Biochemist: A phenylalanine on a strand, with tyrosines nearby, marks this site on the Down syndrome cell adhesion molecule from Nephilidae. The binder is a nanobody, numbered sequentially along its chain rather than by an antibody scheme.

The target sequence is: MYIFTDQSVGGPLTVPGDETTIIIRGLKPKTRYFFRVKCENALGDSQYGAEVAVTTLEEPPREAPSSVKAVPLSSRSVNVTWQRPLRNDASSSVDGFYVGIKSKGSLEPYTFKSVVLMEGLVQHFEIRNLNRFTEYTIVVQPFNSRGAGPPSEEIEVRTLEFGTYQNIR

The starting nanobody is: QVKLQESGGGLVQPGGSLRLSCASSVPVSRLFWMGWYRQAPGKQRELVAGIDLFGKTGYADSVKGRFTISRDDAKNTVFLQMNSLTTEDTAVYYCNAQDLYRFPNARYWGQGTQVTVSS

Computed backbone of the complex, before any changes:
């Protein structure tokens, strides 16, 4: 059995005549490959079968977001900004971010919200329903279909005592 | 899938010490947070100690100064050192983890290990 692809991975691959599966290694992540199969025996060969298209999986993002900052918007909300990772190639794309928050000094793990990737370098997200005059720690990590990448360093922010940012004069 | 296995429980006299271990089927560097909970008969499960990926630790007031949580990345294990034990520490102790990669809000539990403090 010969397996042929129109993307270069070397020459045609062969397997013993009674095998119905093959593992093809060394392919690039998140790359579409086209395959055709034919059989060969002592009497001759078959024609190639129909073309089959397969896309390899991508890898999780490799870099953390940078320049993570947070400012209070009200007694119960904060706005978080960050820059998407500096490197974003086809094998390790970013679909969005998990924004994690917890009270400073809390035993509990972070709670995360998903944020879809926005156009541009600078990203933002408003976290609501927080406690008044309370310190929080925040982390941000990128994700794609393969999973999340490295988290940012932790940053701290405190919600306002009362009112909103526009009410502070 | 994250699998957790606790060990190190047992019977100990008041004032004694035990060290609990929680072995992980995945590298602990992949886990964003790991913690120890306990549940005494007829009581609600309570968080007693936690450690995050940054190495920051936290403790419930009832165990602060007596218990120490730590992690060993080479052994894929989180430990709970329990000193100066009292009968109030008698409970089933459960390990819990938060996965970094796929489902960061998902929680994974071990089967539990019994700690009994009695004279």
């Amino acid at each position: 059995m010969y397996i042929f692809t129109d993307q270069s991975v070397g020459g045609p691959l062969t397997v013993p005549g009674d095998e119905t599966t093959i593992i093809i290694r060394g392919l690039k992540p998140k790359t579409r490959y086209f395959f055709r199969v034919k059989c060969e025996n002592a009497l001759g060969d078959s024609q190639y079968g129909a073309e089959v298209a397969v896309t390899t999986l991508e890898e999780p993002p490799r870099e953390a977001p940078s320049s993570v900052k947070a400012v209070p918007l009200s007694s119960r909300s904060v706005n978080v900004t960050w820059q998407r990772p500096l490197r974003n190639d086809a094998s390790s794309s970013v679909d969005g971010f998990y924004v994690g928050i917890k009270s400073k000094g809390s035993l509990e793990p972070y709670t995360f919200k998903s944020v879809v990737l926005m156009e541009g370098l600078v990203q933002h997200f408003e976290i609501r329903n927080l406690n008044r005059f309370t310190e929080y720690t925040i982390v941000v990590q990128p994700f794609n279909s393969r999973g999340a990448g490295p988290p940012s360093e932790e940053i701290e922010v405190r919600t306002l005592e009362f009112g909103t940012y526009q009410n502070i004069r | 899938q994250v699998k957790l296995q606790e060990s190190g429980g047992g019977l100990v006299q008041p004032g004694g010490s035990l060290r609990l271990s929680c072995a992980s089927s995945v590298p602990v560097s992949r886990l964003f947070w790991m913690g120890w909970y306990r549940q005494a008969p007829g009581k609600q499960r309570e968080l007693v100690a936690g450690i995050d990926l940054f190495g920051k630790t936290g403790y419930a007031d009832s165990v602060k100064g007596r218990f120490t949580i730590s992690r060993d990345d080479a052994k894929n294990t989180v430990f709970l050192q329990m000193n100066s034990l009292t009968t109030e520490d008698t409970a089933v102790y459960y390990c819990n983890a938060q996965d970094l990669y796929r489902f960061p809000n998902a929680r994974y539990w071990g089967q539990g290990t019994q700690v009994t403090v009695s004279s």

Structural biologist: Every structure and outcome here is computed, and none has been checked by experiment. In the starting model, all three of the nanobody's CDR loops reach the target, along with part of its framework.

Biochemist: Should I expect D52K, in CDR2, to boost binding?

Structural biologist: No, expect a decline. The binder's D52 lies near the target's E154, another negative charge. Lysine turns that into a salt bridge, but it also approaches the target's positive K102, and the binder's F54 shifts away from the target's V139 and E154. Those costs may outweigh the new attraction.

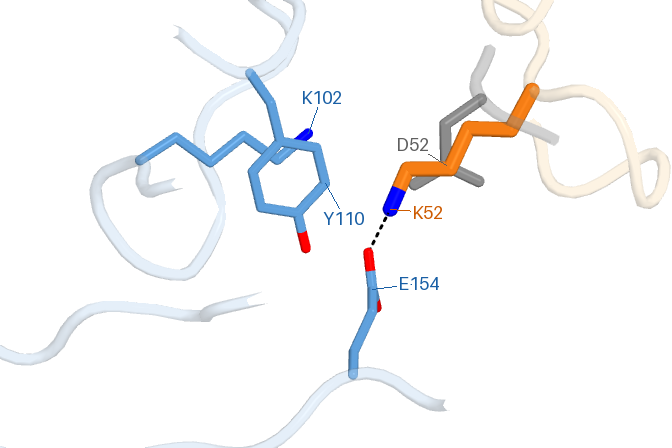
D52K beside the target's K102, Y110 and E154, with the old side chain gray, the new one orange and target residues blue. In every panel, a dashed line is a polar contact in that particular model; the text follows the consensus of the predictions, so the two can differ.

Biochemist: If the D52E mutant were made, would it lose grip on the target?

Structural biologist: Yes, its predicted grip loosens relative to the start. Glutamate forms a salt bridge with the target's K102 but remains close to E154, and the binder's F54 again loses the target's V139. Longer side chains of either charge do worse, so the short aspartate may simply fit better between these opposite charges.

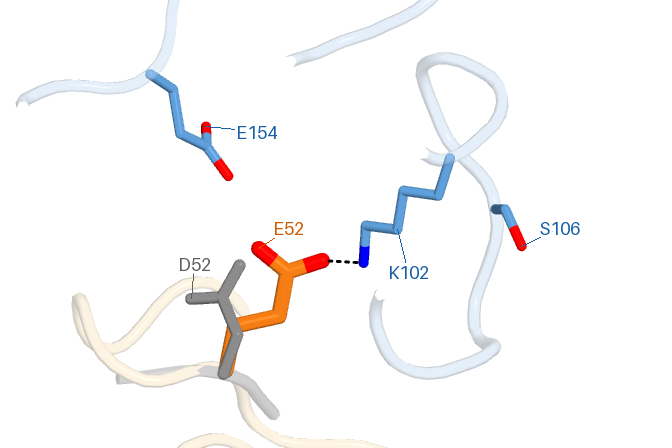
D52E with the target's K102, S106 and E154.

Biochemist: Does K56Y, also in CDR2, leave binding intact?

Structural biologist: No, it impairs predicted binding. The binder's K56 makes a salt bridge with the target's E154, whereas tyrosine only rests against that residue. A neutral ring apparently cannot replace the charge pairing, and the start remains the best design so far.

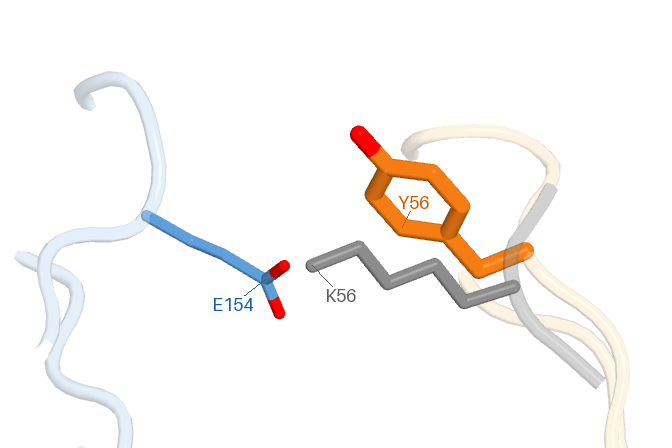
K56Y with the target's E154.

Biochemist: Would you expect a boost from F54D in the same loop?

Structural biologist: No, expect a steep decline. The binder's F54 lies against the target's V139 and E154, and with aspartate there the nanobody cannot be placed reliably. That leaves no new contacts to interpret, but removing a ring from the valine and putting an acid near the glutamate are both plausible penalties.

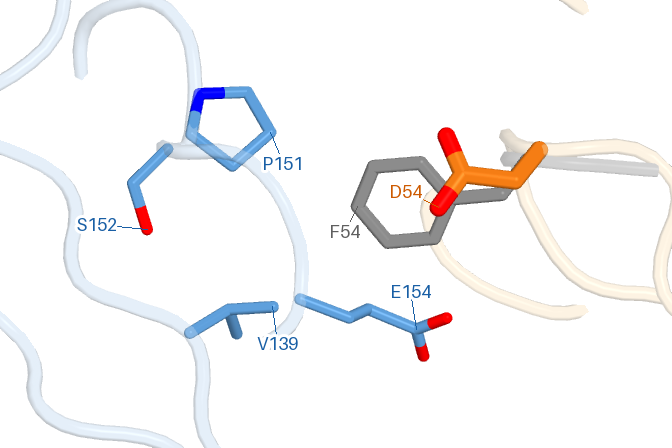
F54D laid onto the earlier design's pose, with the target's V139, P151, S152 and E154.

Biochemist: Would the F32D mutant, changed in CDR1, lose grip?

Structural biologist: No, its modelled grip tightens. The binder's F32 contacts the target's Y110, F112, V139 and P151, while aspartate only grazes Q141. Other binder residues gain contacts, however: L53 with the target's Y110, F54 with its P151, and framework Y37 through a hydrogen bond to its E108. A few CDR3 contacts disappear. Perhaps removing the bulky ring lets CDR2 settle more comfortably. F32D is carried forward in the best design so far.

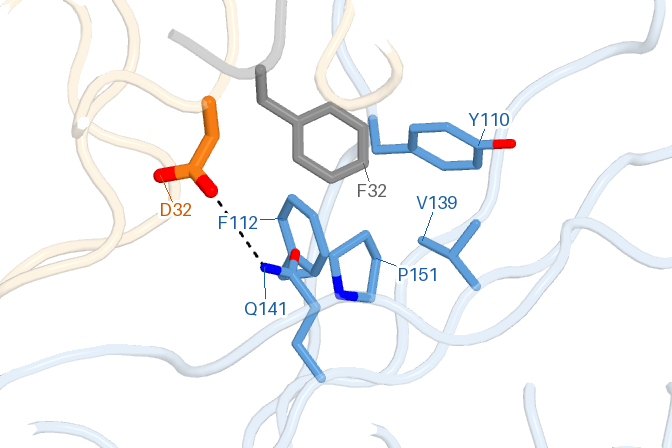
F32D with the target's Y110, F112, V139, Q141 and P151.

Biochemist: On that background, does L100Y in CDR3 leave binding intact?

Structural biologist: No, predicted binding suffers badly. The binder's L100 nestles against the target's Y98, F112 and A148, and tyrosine keeps only A148. The neighbouring binder residue Y101 gains a hydrogen bond to the backbone of the target's R146, which does not compensate. I suspect the ring is too large for the space beside the two target aromatics.

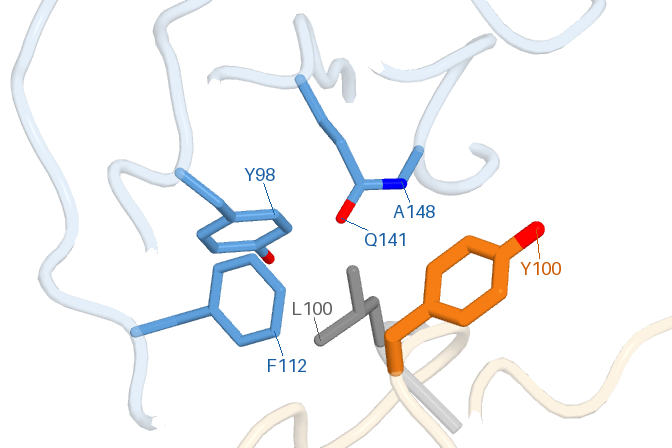
L100Y with the target's Y98, F112, Q141 and A148.

Biochemist: Should I expect N105Y, further along CDR3, to strengthen binding?

Structural biologist: No, expect a large drop. The binder's N105 hydrogen-bonds to the backbone of the target's F112. Tyrosine also makes that bond and adds packing against the target's Y98 and F112. Elsewhere, though, the binder's L53 loses the target's Y110, its P104 loses the target's Y98, and its R107 loses a salt bridge to the target's E108. Accommodating the ring seems to disturb the wider interface.

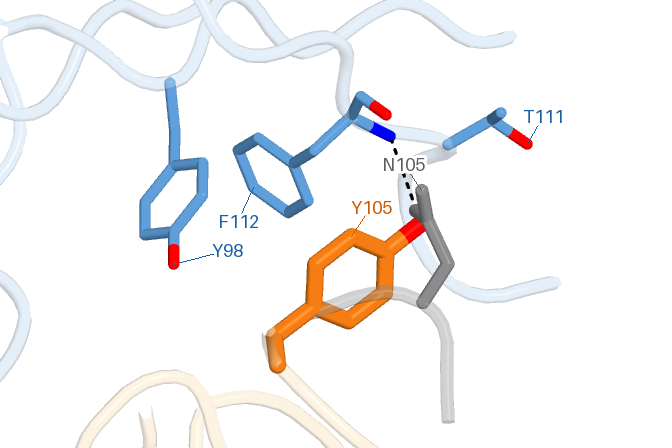
N105Y with the old binder laid onto the new pose, beside the target's Y98, T111 and F112.

Biochemist: If W33L were made in CDR1, would the nanobody lose its hold?

Structural biologist: Yes, its hold is predicted to loosen greatly. The binder's W33 sits against the target's P109, and the leucine mutant has no dependable bound arrangement. Proline stacks well on a broad aromatic face, which leucine lacks, so hydrophobicity alone is probably not enough here.

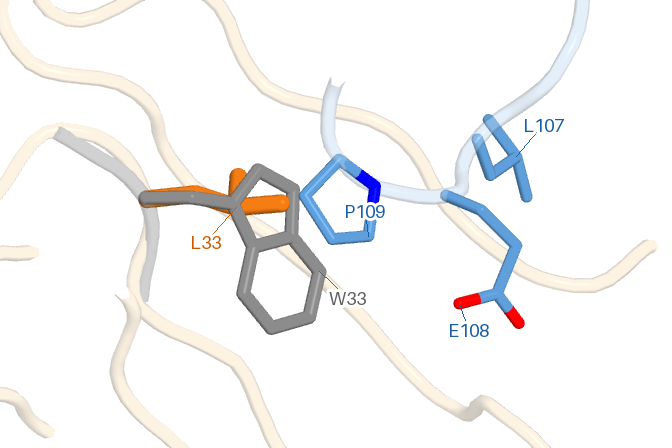
W33L laid onto the earlier design's pose, with the target's L107, E108 and P109.

Biochemist: Does R107K in CDR3 preserve binding?

Structural biologist: No, computed binding weakens. In the best design so far, the binder's R107 forms a salt bridge with the target's E108 and leans on P109. Lysine keeps the charge but only brushes those two residues. Arginine's longer reach and flat guanidinium group may be what suit this loop.

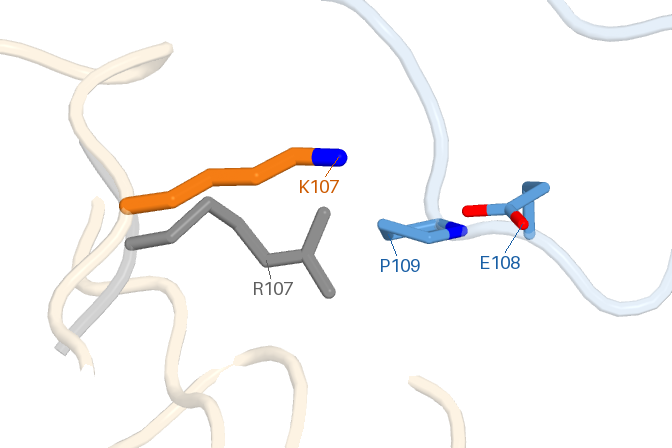
R107K with the target's E108 and P109.

Biochemist: Is P104D, also in CDR3, likely to boost binding?

Structural biologist: No, expect essentially no change. The binder's P104 touches the target's Y98, while aspartate finds no lasting partner. That suggests the proline contact contributes little. With nothing gained, the mutation is not kept.

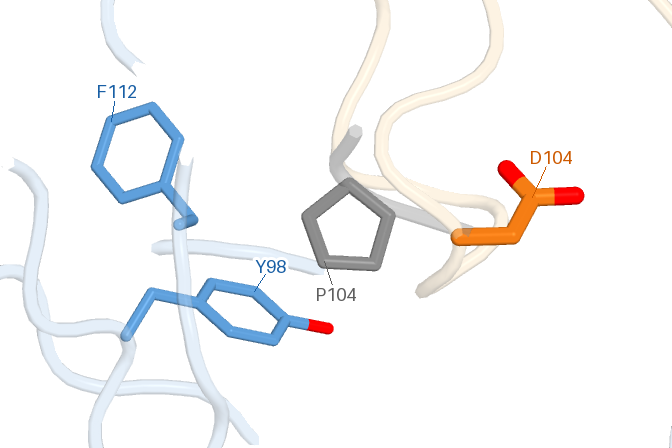
P104D with the target's Y98 and F112.

Biochemist: Would L53E in CDR2 cost the nanobody any grip?

Structural biologist: Yes, a great deal in the prediction. The binder's L53 fits against the target's Y110 and P151, and with glutamate no trustworthy placement emerges. The likely difficulty is burying a charge against a largely nonpolar patch.

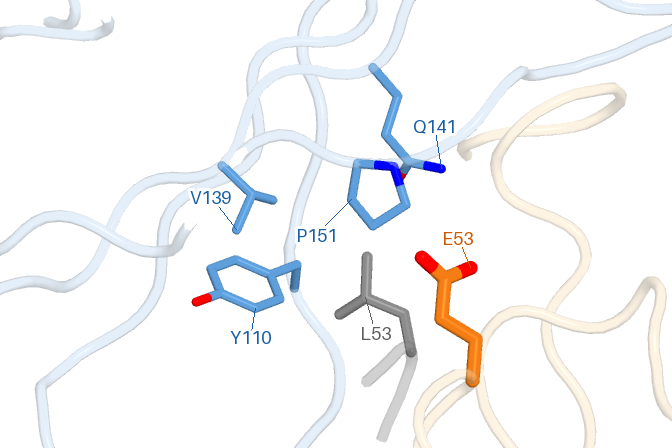
L53E laid onto the earlier design's pose, with the target's Y110, V139, Q141 and P151.

Biochemist: Does L100N in CDR3 leave binding intact?

Structural biologist: Yes, and it improves predicted binding. Asparagine gives up leucine's contact with the target's A148, but stays against Y98 and F112 and adds a hydrogen bond to Q141. The binder's Y101 now meets the target's P60 and makes a backbone-to-backbone hydrogen bond with A148, although the binder's R107 loses its salt bridge. An amide of roughly leucine's shape seems to suit a spot that is both aromatic and polar. L100N joins F32D in the best design so far.

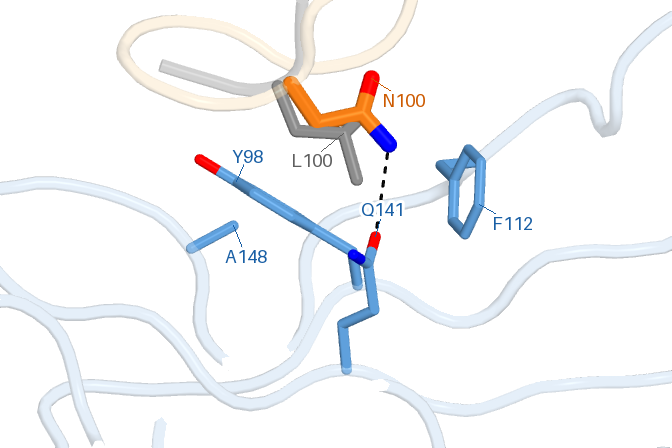
L100N with the target's Y98, F112, Q141 and A148.

Biochemist: Should I expect a boost from Y101F next door?

Structural biologist: No, expect about the same binding. The binder's Y101 contacts the target's P60 and hydrogen-bonds to the backbone at R146 and A148. Phenylalanine loses those bonds but lies along the target's P60, R146 and G147. The added packing may balance the loss, and tyrosine stays.

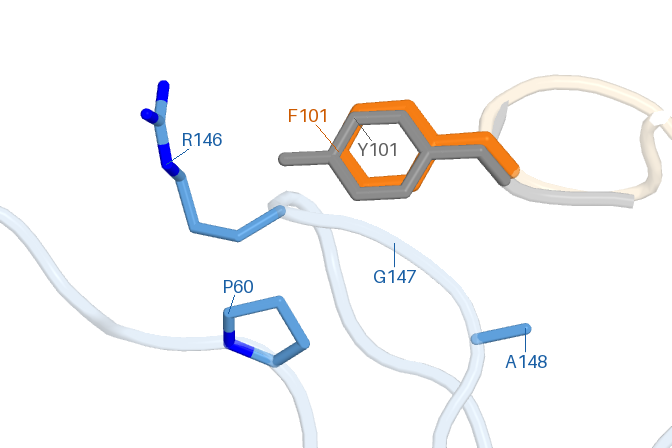
Y101F with the target's P60, R146, G147 and A148.

Biochemist: If the L53F mutant were made, would its grip slip?

Structural biologist: No, its modelled grip stays about level. The binder's leucine touches the target's Y110 and P151, and phenylalanine retains only P151. Set beside the glutamate result, this suggests that nonpolar character matters more than exact shape at this CDR2 position. Leucine is retained.

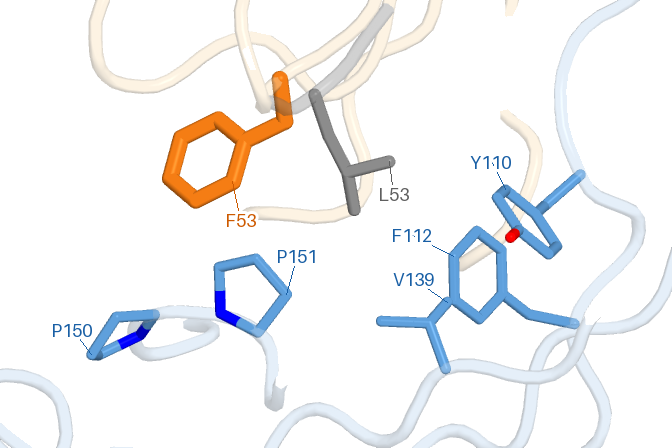
L53F with the target's Y110, F112, V139, P150 and P151.

Biochemist: Does D32Q in CDR1 leave binding intact?

Structural biologist: Yes, predicted binding is essentially untouched. In the best design so far, the binder's D32 hydrogen-bonds to the target's Q141, while glutamine rests against F112 instead. The binder's Q98 also gains contact with that phenylalanine, but its N100 loses the bond to the target's Q141, and its Y101 loses the target's P60 and A148. The two arrangements appear comparable, so D32 stays.

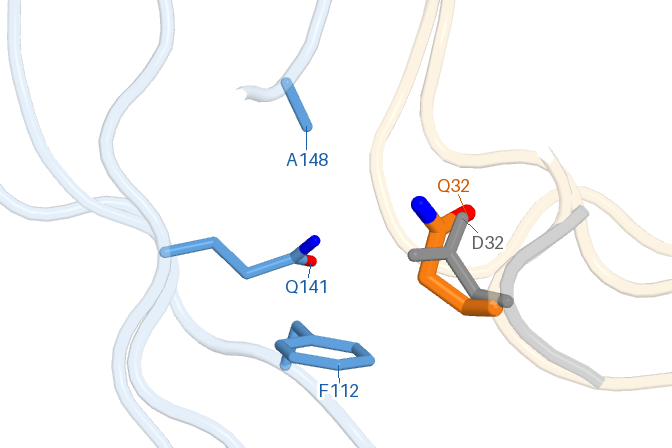
D32Q with the target's F112, Q141 and A148.

Biochemist: Which design comes out best overall?

Structural biologist: The one carrying F32D and L100N. Its predicted binding is far better than the starting nanobody's, and its interface is modelled with confidence.

Its sequence is: QVKLQESGGGLVQPGGSLRLSCASSVPVSRLDWMGWYRQAPGKQRELVAGIDLFGKTGYADSVKGRFTISRDDAKNTVFLQMNSLTTEDTAVYYCNAQDNYRFPNARYWGQGTQVTVSS

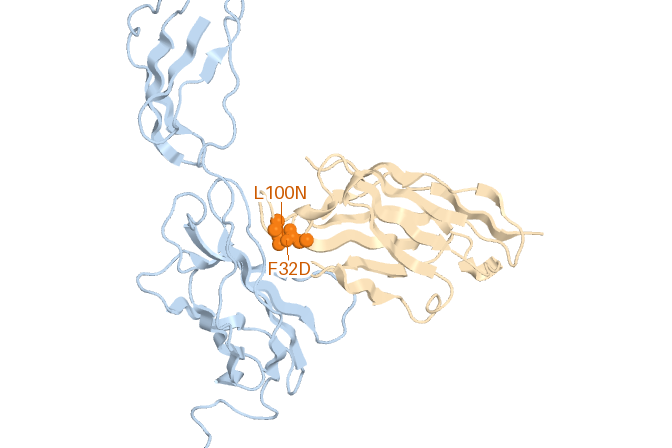
The whole final complex, with the target pale blue, the binder pale orange and the side chains changed by F32D and L100N as orange spheres.

Biochemist: What does this target want from a binder?

Structural biologist: The predictions favor polar side chains near the target's Q141, flanked by hydrophobic packing. At binder position 32, aspartate beats phenylalanine, and glutamine does about as well as aspartate. At 100, asparagine beats leucine, while tyrosine is much worse. On the flanks, they favor tryptophan at 33 against the target's P109, a nonpolar residue at 53 against its P151, and phenylalanine at 54 over its V139. Among the binder's charged residues, they prefer the short D52, K56 paired with the target's E154, and arginine over lysine at 107.

Binder positions 101 and 104 tolerate the replacements tried. The predictions argue against acids at 53 or 54, leucine at 33, longer charged side chains at 52, and tyrosine at 56, 100 or 105. A new salt bridge or extra packing at one position can come with losses elsewhere, so each side chain needs to suit the whole modelled interface.